Side-chain swaps in a minibinder for a DUF2384 domain-containing protein

The target is a DUF2384 domain-containing protein from Rhodocyclales.

Target sequence: MPSRKALHSVQEPAAAYSVAEGGGASVLAYLHAGSALERDHMVRGGFEPASLDAFASRFSRSGRSLAQLLGVAPATYDRRVREGKPLSQDDSDRIARLIEAERAAIRVFGDEDAARQWLASPVPVLEGAVPISLLATTPGHQAVMNALRRIMAGTAA

Starting binder sequence: MFEFMVKLLAKKLNISEEEAEIYAKPAYKIFVSLFKKAGESVEDSEETRKRIEKFVRMLLIGQ

Computed backbone of the complex, before any changes:
Amino acid sequence: MPSRKALHSVQEPAAAYSVAEGGGASVLAYLHAGSALERDHMVRGGFEPASLDAFASRFSRSGRSLAQLLGVAPATYDRRVREGKPLSQDDSDRIARLIEAERAAIRVFGDEDAARQWLASPVPVLEGAVPISLLATTPGHQAVMNALRRIMAGTAA
Amino acid sequence: MFEFMVKLLAKKLNISEEEAEIYAKPAYKIFVSLFKKAGESVEDSEETRKRIEKFVRMLLIGQ
Repeated sequence: MPSRKALHSVQEPAAAYSVAEGGGASVLAYLHAGSALERDHMVRGGFEPASLDAFASRFSRSGRSLAQLLGVAPATYDRRVREGKPLSQDDSDRIARLIEAERAAIRVFGDEDAARQWLASPVPVLEGAVPISLLATTPGHQAVMNALRRIMAGTAA
Repeated sequence: MFEFMVKLLAKKLNISEEEAEIYAKPAYKIFVSLFKKAGESVEDSEETRKRIEKFVRMLLIGQ
């Protein structure tokens, strides 16, 4: 019989659920998550603002600037950083939508730079909207994903 | 090659060339990125024009 708590007090909730120093999820962990339920838990807990910076650099931006493009007020972002708190669930969900849209765009274009350029530019099939700006809302996200699905399906013949 | 894309987008979207430039600028950057990454030249040629036509049709699927 192994010891009562084997390795250490793994029964403690903090060790079993989240290990981030600020209490929030890492954007990197979200990128590697193995299931939708795991991703849902991370979004509900909120992303650490500092963990967004590495992802945002893909768009040549700070995490703060990228969050602003997604409709997160700069003052709200700055308060979360100052207070050592994760972003809200709603703001984290906007970031998650961008991550998923980027993955889809990379599959469509086969190139990371092309995908990000498409997401950051006005596009005709979205009536001139910039795809990133549409990710602030659920219907906008749906429009972006539908556009990508149509492009992918058309090229598959 | 950019001007060719502008004219093509203006025609397909039924808009002026001035309006089409708004879409052509990012689309041309994407086109150049994809074909330079594949090691291909973006020289003015009939082959390049055909590739641009195919690329624009791809971007406008679902229009």

Every structure and every change in binding described here is a computed prediction, unconfirmed by measurement.

What does Gln63Val do at the binder's C-terminal tip? Predicted binding stays about the same as for the parent, the best design so far, which here is the starting sequence. The glutamine lies against target Val125, while the shorter valine finds no lasting partner. That contact appears dispensable, and the parent is retained.

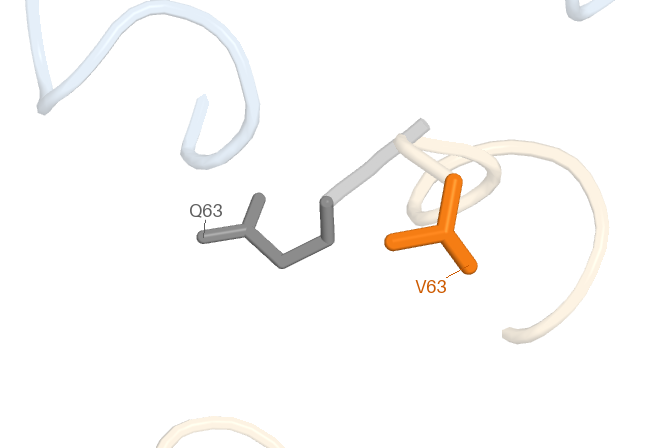
Gln63Val, with the old binder overlaid on the new pose, the old side chain gray and the new one orange; target residues, blue in close-ups, are too distant to appear. In every panel, a dashed line is a polar contact in that particular model; only those that persist from model to model count as bonds in the text.

How does Leu60Arg fare in the binder's third helix? It comes out far behind in the prediction and is dropped. Leucine rests on target Pro124, whereas the arginine variant cannot be placed reliably on the target. A proline ring offers a nonpolar surface, which probably suits leucine much better than a long, charged side chain.

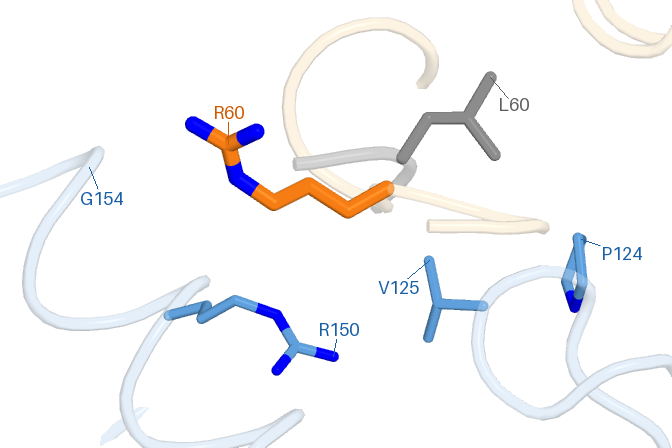
Leu60Arg overlaid on the parent's pose, with target Pro124, Val125, Arg150 and Gly154.

What follows from Pro26Ile, in the binder's second helix? Predicted binding is weaker, so proline stays. Both side chains touch target Ser121, and the variant even adds a contact between binder Ile61 and target Val125. The contacts do not explain the decline, though proline's compact ring or its constraint on the backbone may matter.

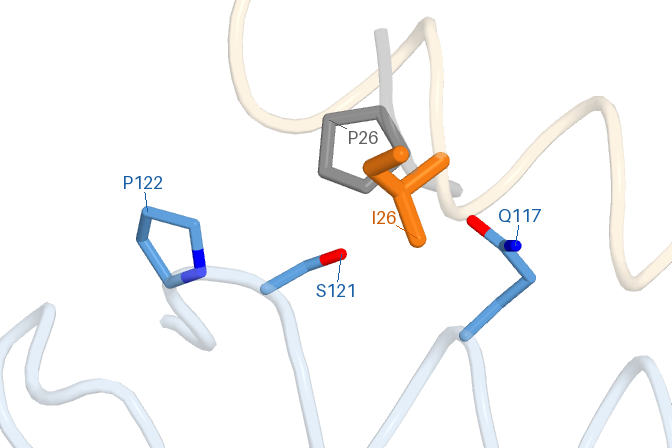
Pro26Ile beside target Gln117, Ser121 and Pro122.

What happens with Leu59Arg, in the third helix? The swap is predicted to destabilize the complex severely and is not kept. Like leucine, arginine lies against target Phe109, and it adds a hydrogen bond to that residue's backbone. However, binder Met58, Leu60 and Ile61 lose touch with target Ile151, Pro124 and Arg150, respectively. Fitting a long, charged chain into nonpolar surroundings probably costs more than the hydrogen bond returns.

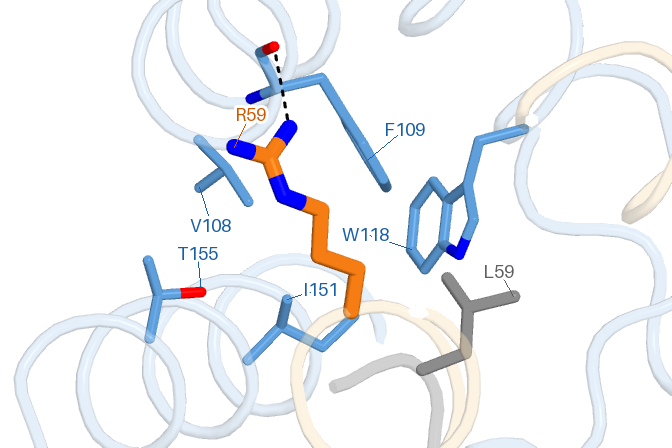
Leu59Arg among target Val108, Phe109, Trp118, Ile151 and Thr155.

How does the second helix respond to Ile30Phe? The modelled interface deteriorates sharply, and the parent stands. Isoleucine nestles against target Ala114, Gln117 and Trp118, but with phenylalanine there is no dependable bound arrangement to inspect. Both residues are hydrophobic, so the likely difficulty is fitting a broad, rigid ring against this stretch of target helix.

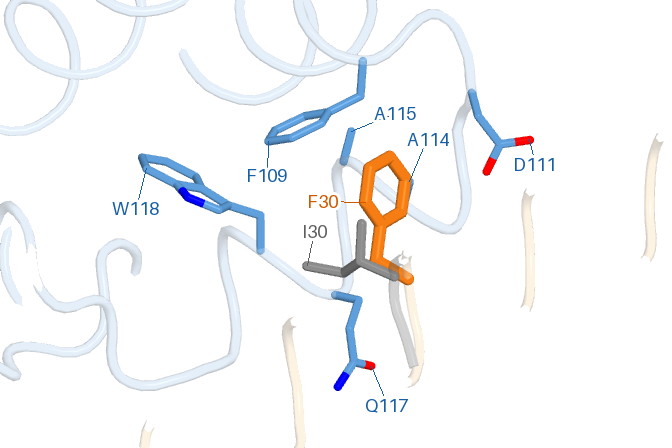
Ile30Phe overlaid on the parent's pose, with target residues including Phe109, Ala114, Gln117 and Trp118.

What is the effect of Met58Tyr, in the third helix? Predicted binding is much weaker, so methionine remains. It reaches target Phe109, Ile151 and Thr155, while tyrosine sits against Gly154 and Thr155 instead. A slender, flexible chain can presumably follow this surface in a way that a stiff aromatic ring cannot.

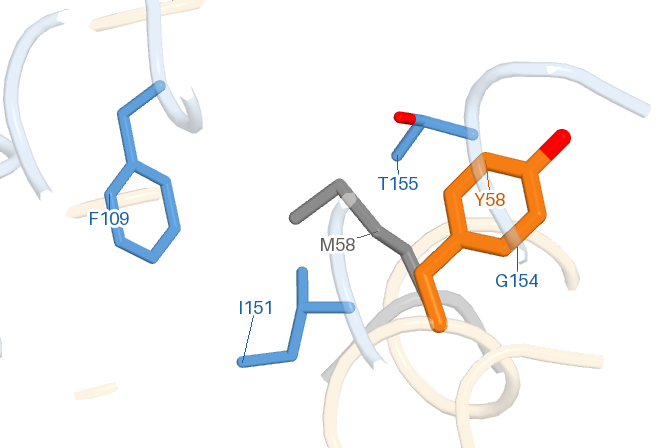
Met58Tyr with target Phe109, Ile151, Gly154 and Thr155.

And Leu59Met, one position along the binder? This variant comes out behind in the prediction and is set aside. Methionine preserves leucine's contact with target Phe109 and also reaches Ile151, so the contacts alone offer no explanation. One possibility is that the longer, more flexible chain gives up more freedom when it settles into place.

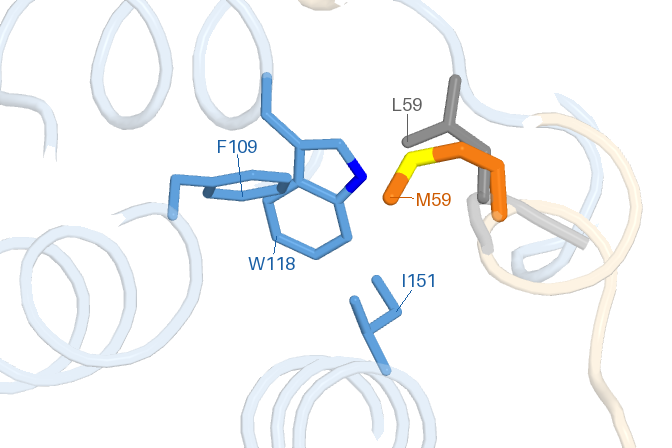
Leu59Met next to target Phe109, Trp118 and Ile151.

Where does Ile30Val leave the design? Far behind the parent in the prediction, so isoleucine is retained. Valine has the same branching near the backbone and is only a carbon smaller, yet the variant has no trustworthy placement on the target. Isoleucine's extra reach may be needed to fill the space beside target Ala114, Gln117 and Trp118.

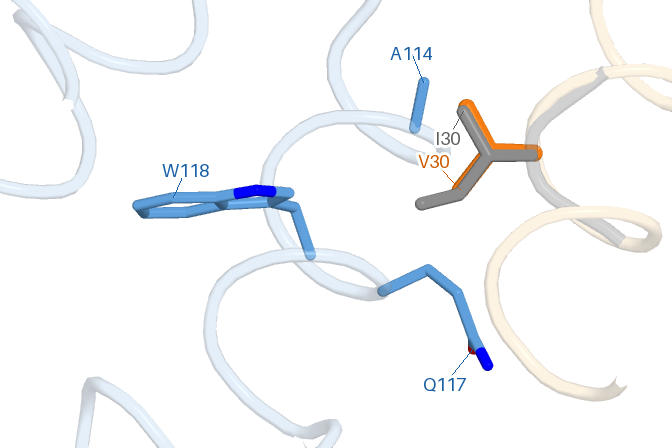
Ile30Val overlaid on the parent's pose, with target Ala114, Gln117 and Trp118.

What if Leu59Ala trims that third-helix side chain to a methyl group? The prediction is essentially level, and the parent is unchanged. Leucine's contact with target Phe109 gives way to a hydrogen bond from the alanine backbone to target Trp118, and the backbones of binder Leu60 and target Val125 also form a hydrogen bond. Binder Met58 shifts from target Ile151 and Thr155 to Gly154, while binder Ile61 leaves target Arg150. The small residue seems to let this segment resettle, with gains balancing losses.

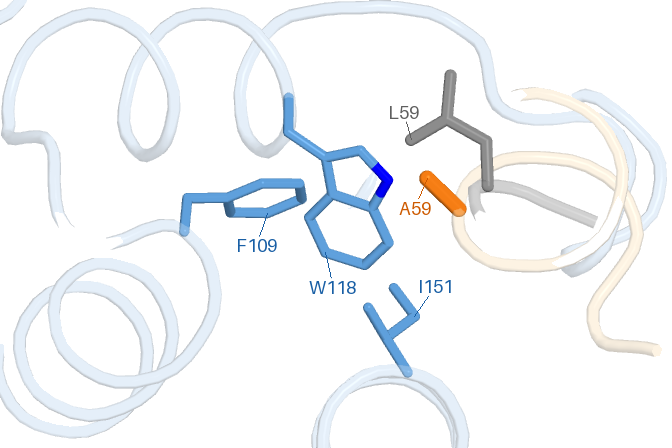
Leu59Ala with target Phe109, Trp118 and Ile151.

How does Ile30Asn, a polar swap in the second helix, compare? It is predicted to destabilize the complex greatly and is discarded. No reliable bound structure emerges to show what becomes of isoleucine's contacts with target Ala114, Gln117 and Trp118. Burying an amide there is probably costly. Taken with the phenylalanine and valine trials, this suggests that the site selects for both shape and nonpolar character.

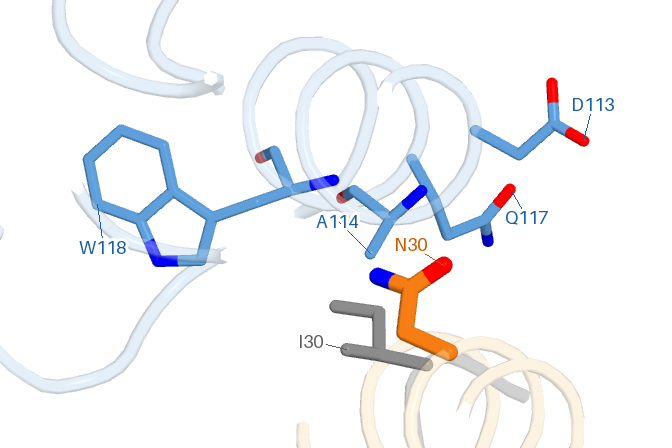
Ile30Asn overlaid on the parent's pose, with target Asp113, Ala114, Gln117 and Trp118.

What comes of Ile61Gly, in the binder's tail? Predicted binding is stronger, and this variant becomes the parent. Isoleucine leans on target Arg150, whereas glycine only grazes Val125, Arg150 and Ile151. Added packing therefore cannot account for the gain. Glycine may relieve crowding, or let the backbone turn more easily as it leaves the third helix.

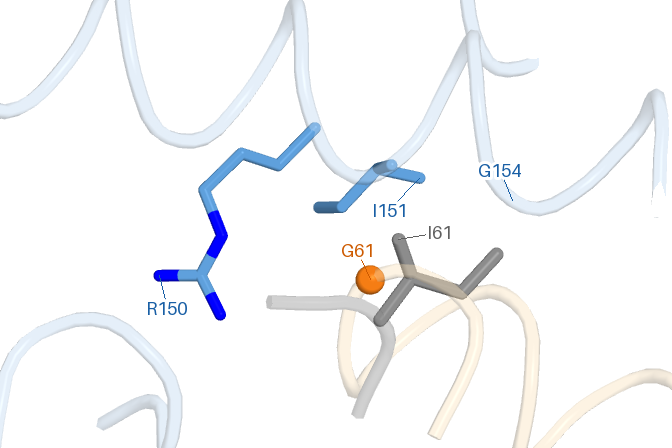
Ile61Gly near target Arg150, Ile151 and Gly154.

What does Ser33Ile do in the second helix? The modelled interface improves, and the swap is carried forward with Ile61Gly. Serine merely brushes target Asp111, while isoleucine settles against Asp113 and Ala114. Binder Lys29 regains a contact with target Gln117 seen in the starting design, though binder Ile30 loses target Ala114, and binder Leu34 and Lys37 no longer press against target Asp111. The larger nonpolar side chain plausibly covers enough of the target helix to outweigh those losses.

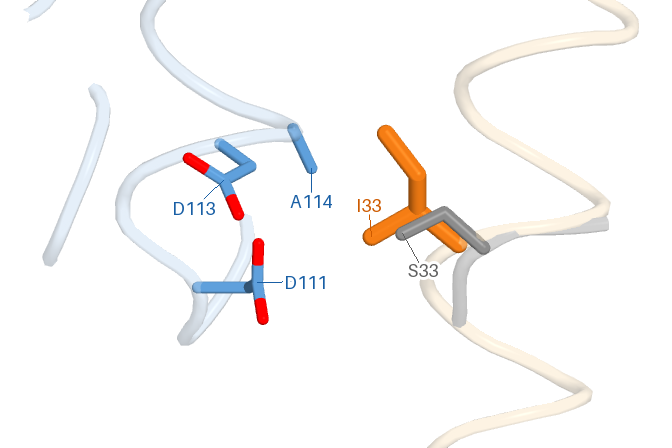
Ser33Ile beside target Asp111, Asp113 and Ala114.

How does a charge reversal in the same helix, Lys25Glu, turn out? There is no appreciable change in predicted binding, so lysine stays. Neither side chain holds a lasting contact with the target, which probably explains the indifference to charge. Binder Ile30 touches target Ala114 again, without evident benefit.

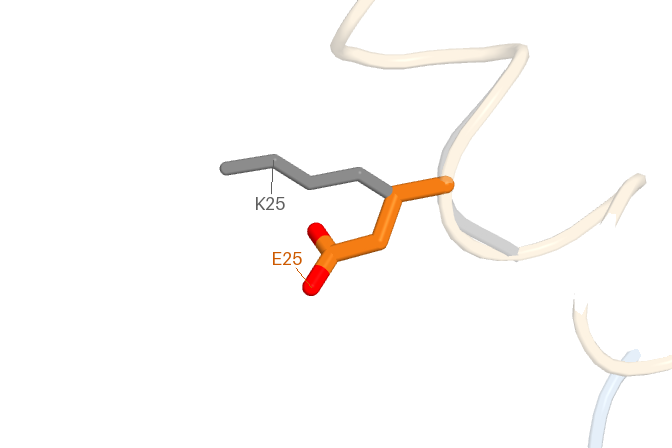
Lys25Glu, with no target residue near enough to be drawn.

What about Phe35Ser, further along that helix? It comes out ahead in the prediction, making Ser33Ile + Phe35Ser + Ile61Gly the parent. Neither phenylalanine nor serine engages the target in a sustained way, but binder Ile30 recovers its contact with target Ala114, and binder Lys37 again lies against target Asp111. The effect thus looks indirect: removing a bulky ring may let the helix seat itself differently.

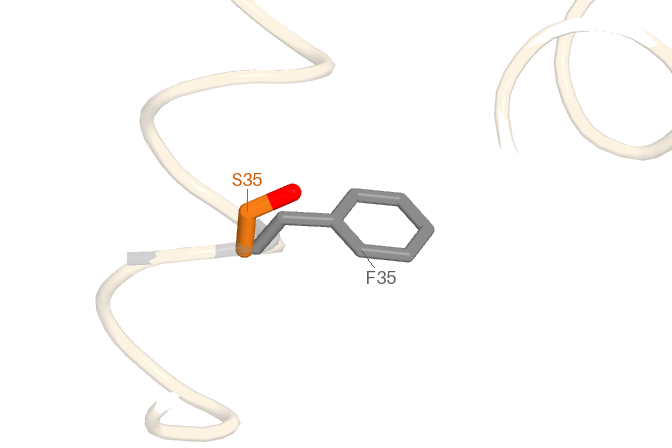
Phe35Ser, with no target residue within drawing range.

How does Leu59Lys play out in this parent's third helix? Predicted binding is far weaker, and leucine is kept. Lysine still touches target Phe109, as leucine does, while binder Met58 loses its own contact with that ring. The result echoes the arginine trial and suggests that a long, positively charged chain is poorly suited to this nonpolar patch.

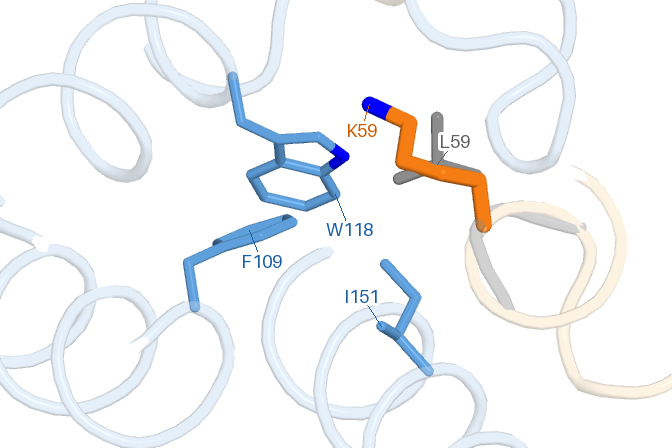
Leu59Lys with target Phe109, Trp118 and Ile151.

And an aromatic ring at the same position, Leu59Tyr? The variant runs about even with the parent in the prediction and is not adopted. Tyrosine trades leucine's contact with target Phe109 for Trp118 and Pro124, and binder Met58 additionally reaches target Gly154. Since alanine is tolerated too, size alone does not seem to govern this position, and the ring may compensate by finding other nonpolar surface.

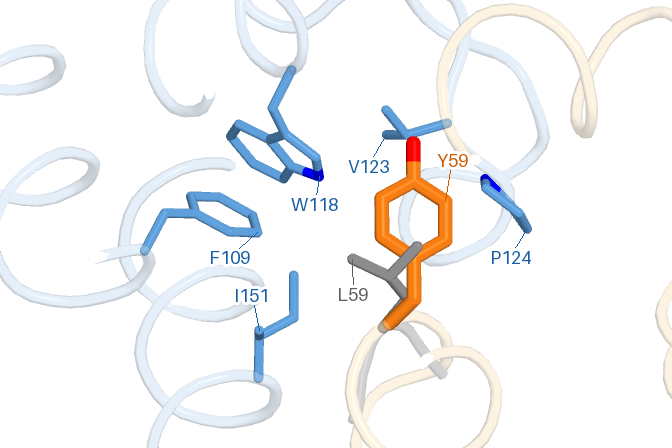
Leu59Tyr among target Phe109, Trp118, Val123, Pro124 and Ile151.

What happens when Met58Lys puts a charge next door? The predicted stability of the complex hardly moves, so methionine stays. Lysine gives up target Phe109 but maintains the contacts with Ile151 and Thr155. Its flexible hydrocarbon stem probably stands in for methionine, as tyrosine's ring could not, while its charged tip may remain in water.

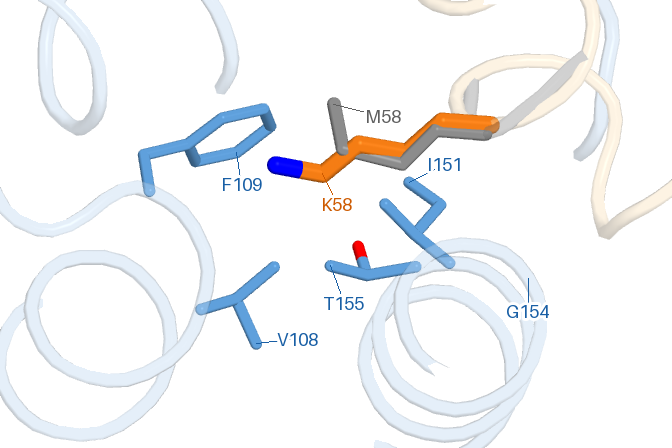
Met58Lys with target Val108, Phe109, Ile151, Gly154 and Thr155.

How does Lys29Phe fare, back in the second helix? The modelled interface is about as good as before, and the parent is retained. Lysine and phenylalanine both rest against target Gln117, suggesting that either a hydrocarbon stem or a ring can supply this contact and that the charge contributes little.

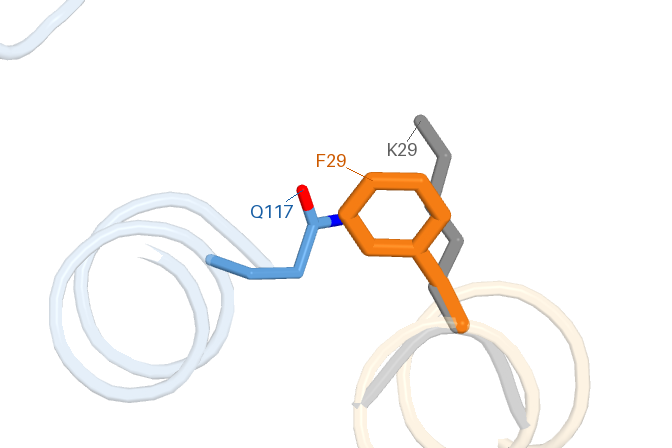
Lys29Phe beside target Gln117.

Which design ranks highest overall? It is Ser33Ile + Phe35Ser + Ile61Gly, which comes out far ahead of the starting binder in the prediction and has a confidently modelled interface.

Its sequence: MFEFMVKLLAKKLNISEEEAEIYAKPAYKIFVILSKKAGESVEDSEETRKRIEKFVRMLLGGQ

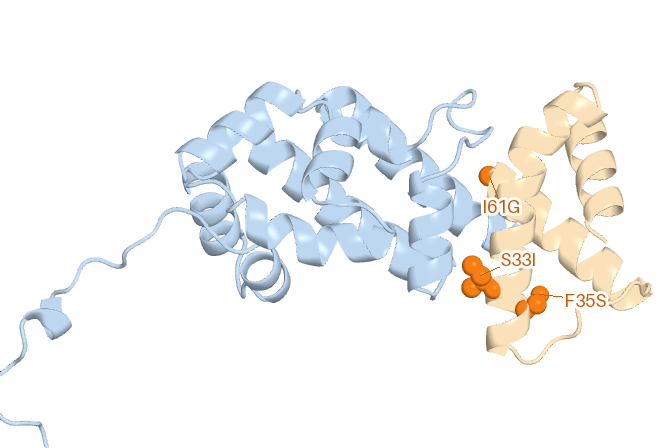
The whole final complex, with the target pale blue, the binder pale orange and the side chains that differ from the start shown as orange spheres.

What, then, does this target want from a binder? The predictions favor a closely fitted, largely nonpolar face on the second helix. Binder Ile30 sits against target Phe109, Ala114, Gln117 and Trp118, and the larger, smaller and polar replacements tried all fall far behind. Binder Ile33, preferred to serine, extends that face over target Asp113 and Ala114, while binder Leu34 meets target Phe109 and Ala114. Proline is preferred to isoleucine at binder position 26, opposite target Ser121.

Around this face, binder Leu13 and Tyr23 cover the target loop containing Pro124, and binder Lys37 forms a salt bridge with target Asp111 and a hydrogen bond to the backbone of target Gly110. Like Leu34, these binder residues are never swapped, so their importance is inferred only from the modelled structure.

On the third helix, the predictions favor a slender, flexible chain such as methionine or lysine at position 58, and leucine at position 60 against target Pro124. Position 59 accepts leucine, alanine or tyrosine, with methionine less suitable. They argue against tyrosine at 58, a positive charge at 59 and arginine at 60. At the margins, they favor glycine at binder position 61 and serine at 35 over the bulky originals, while positions 25, 29 and 63 tolerate the swaps tried.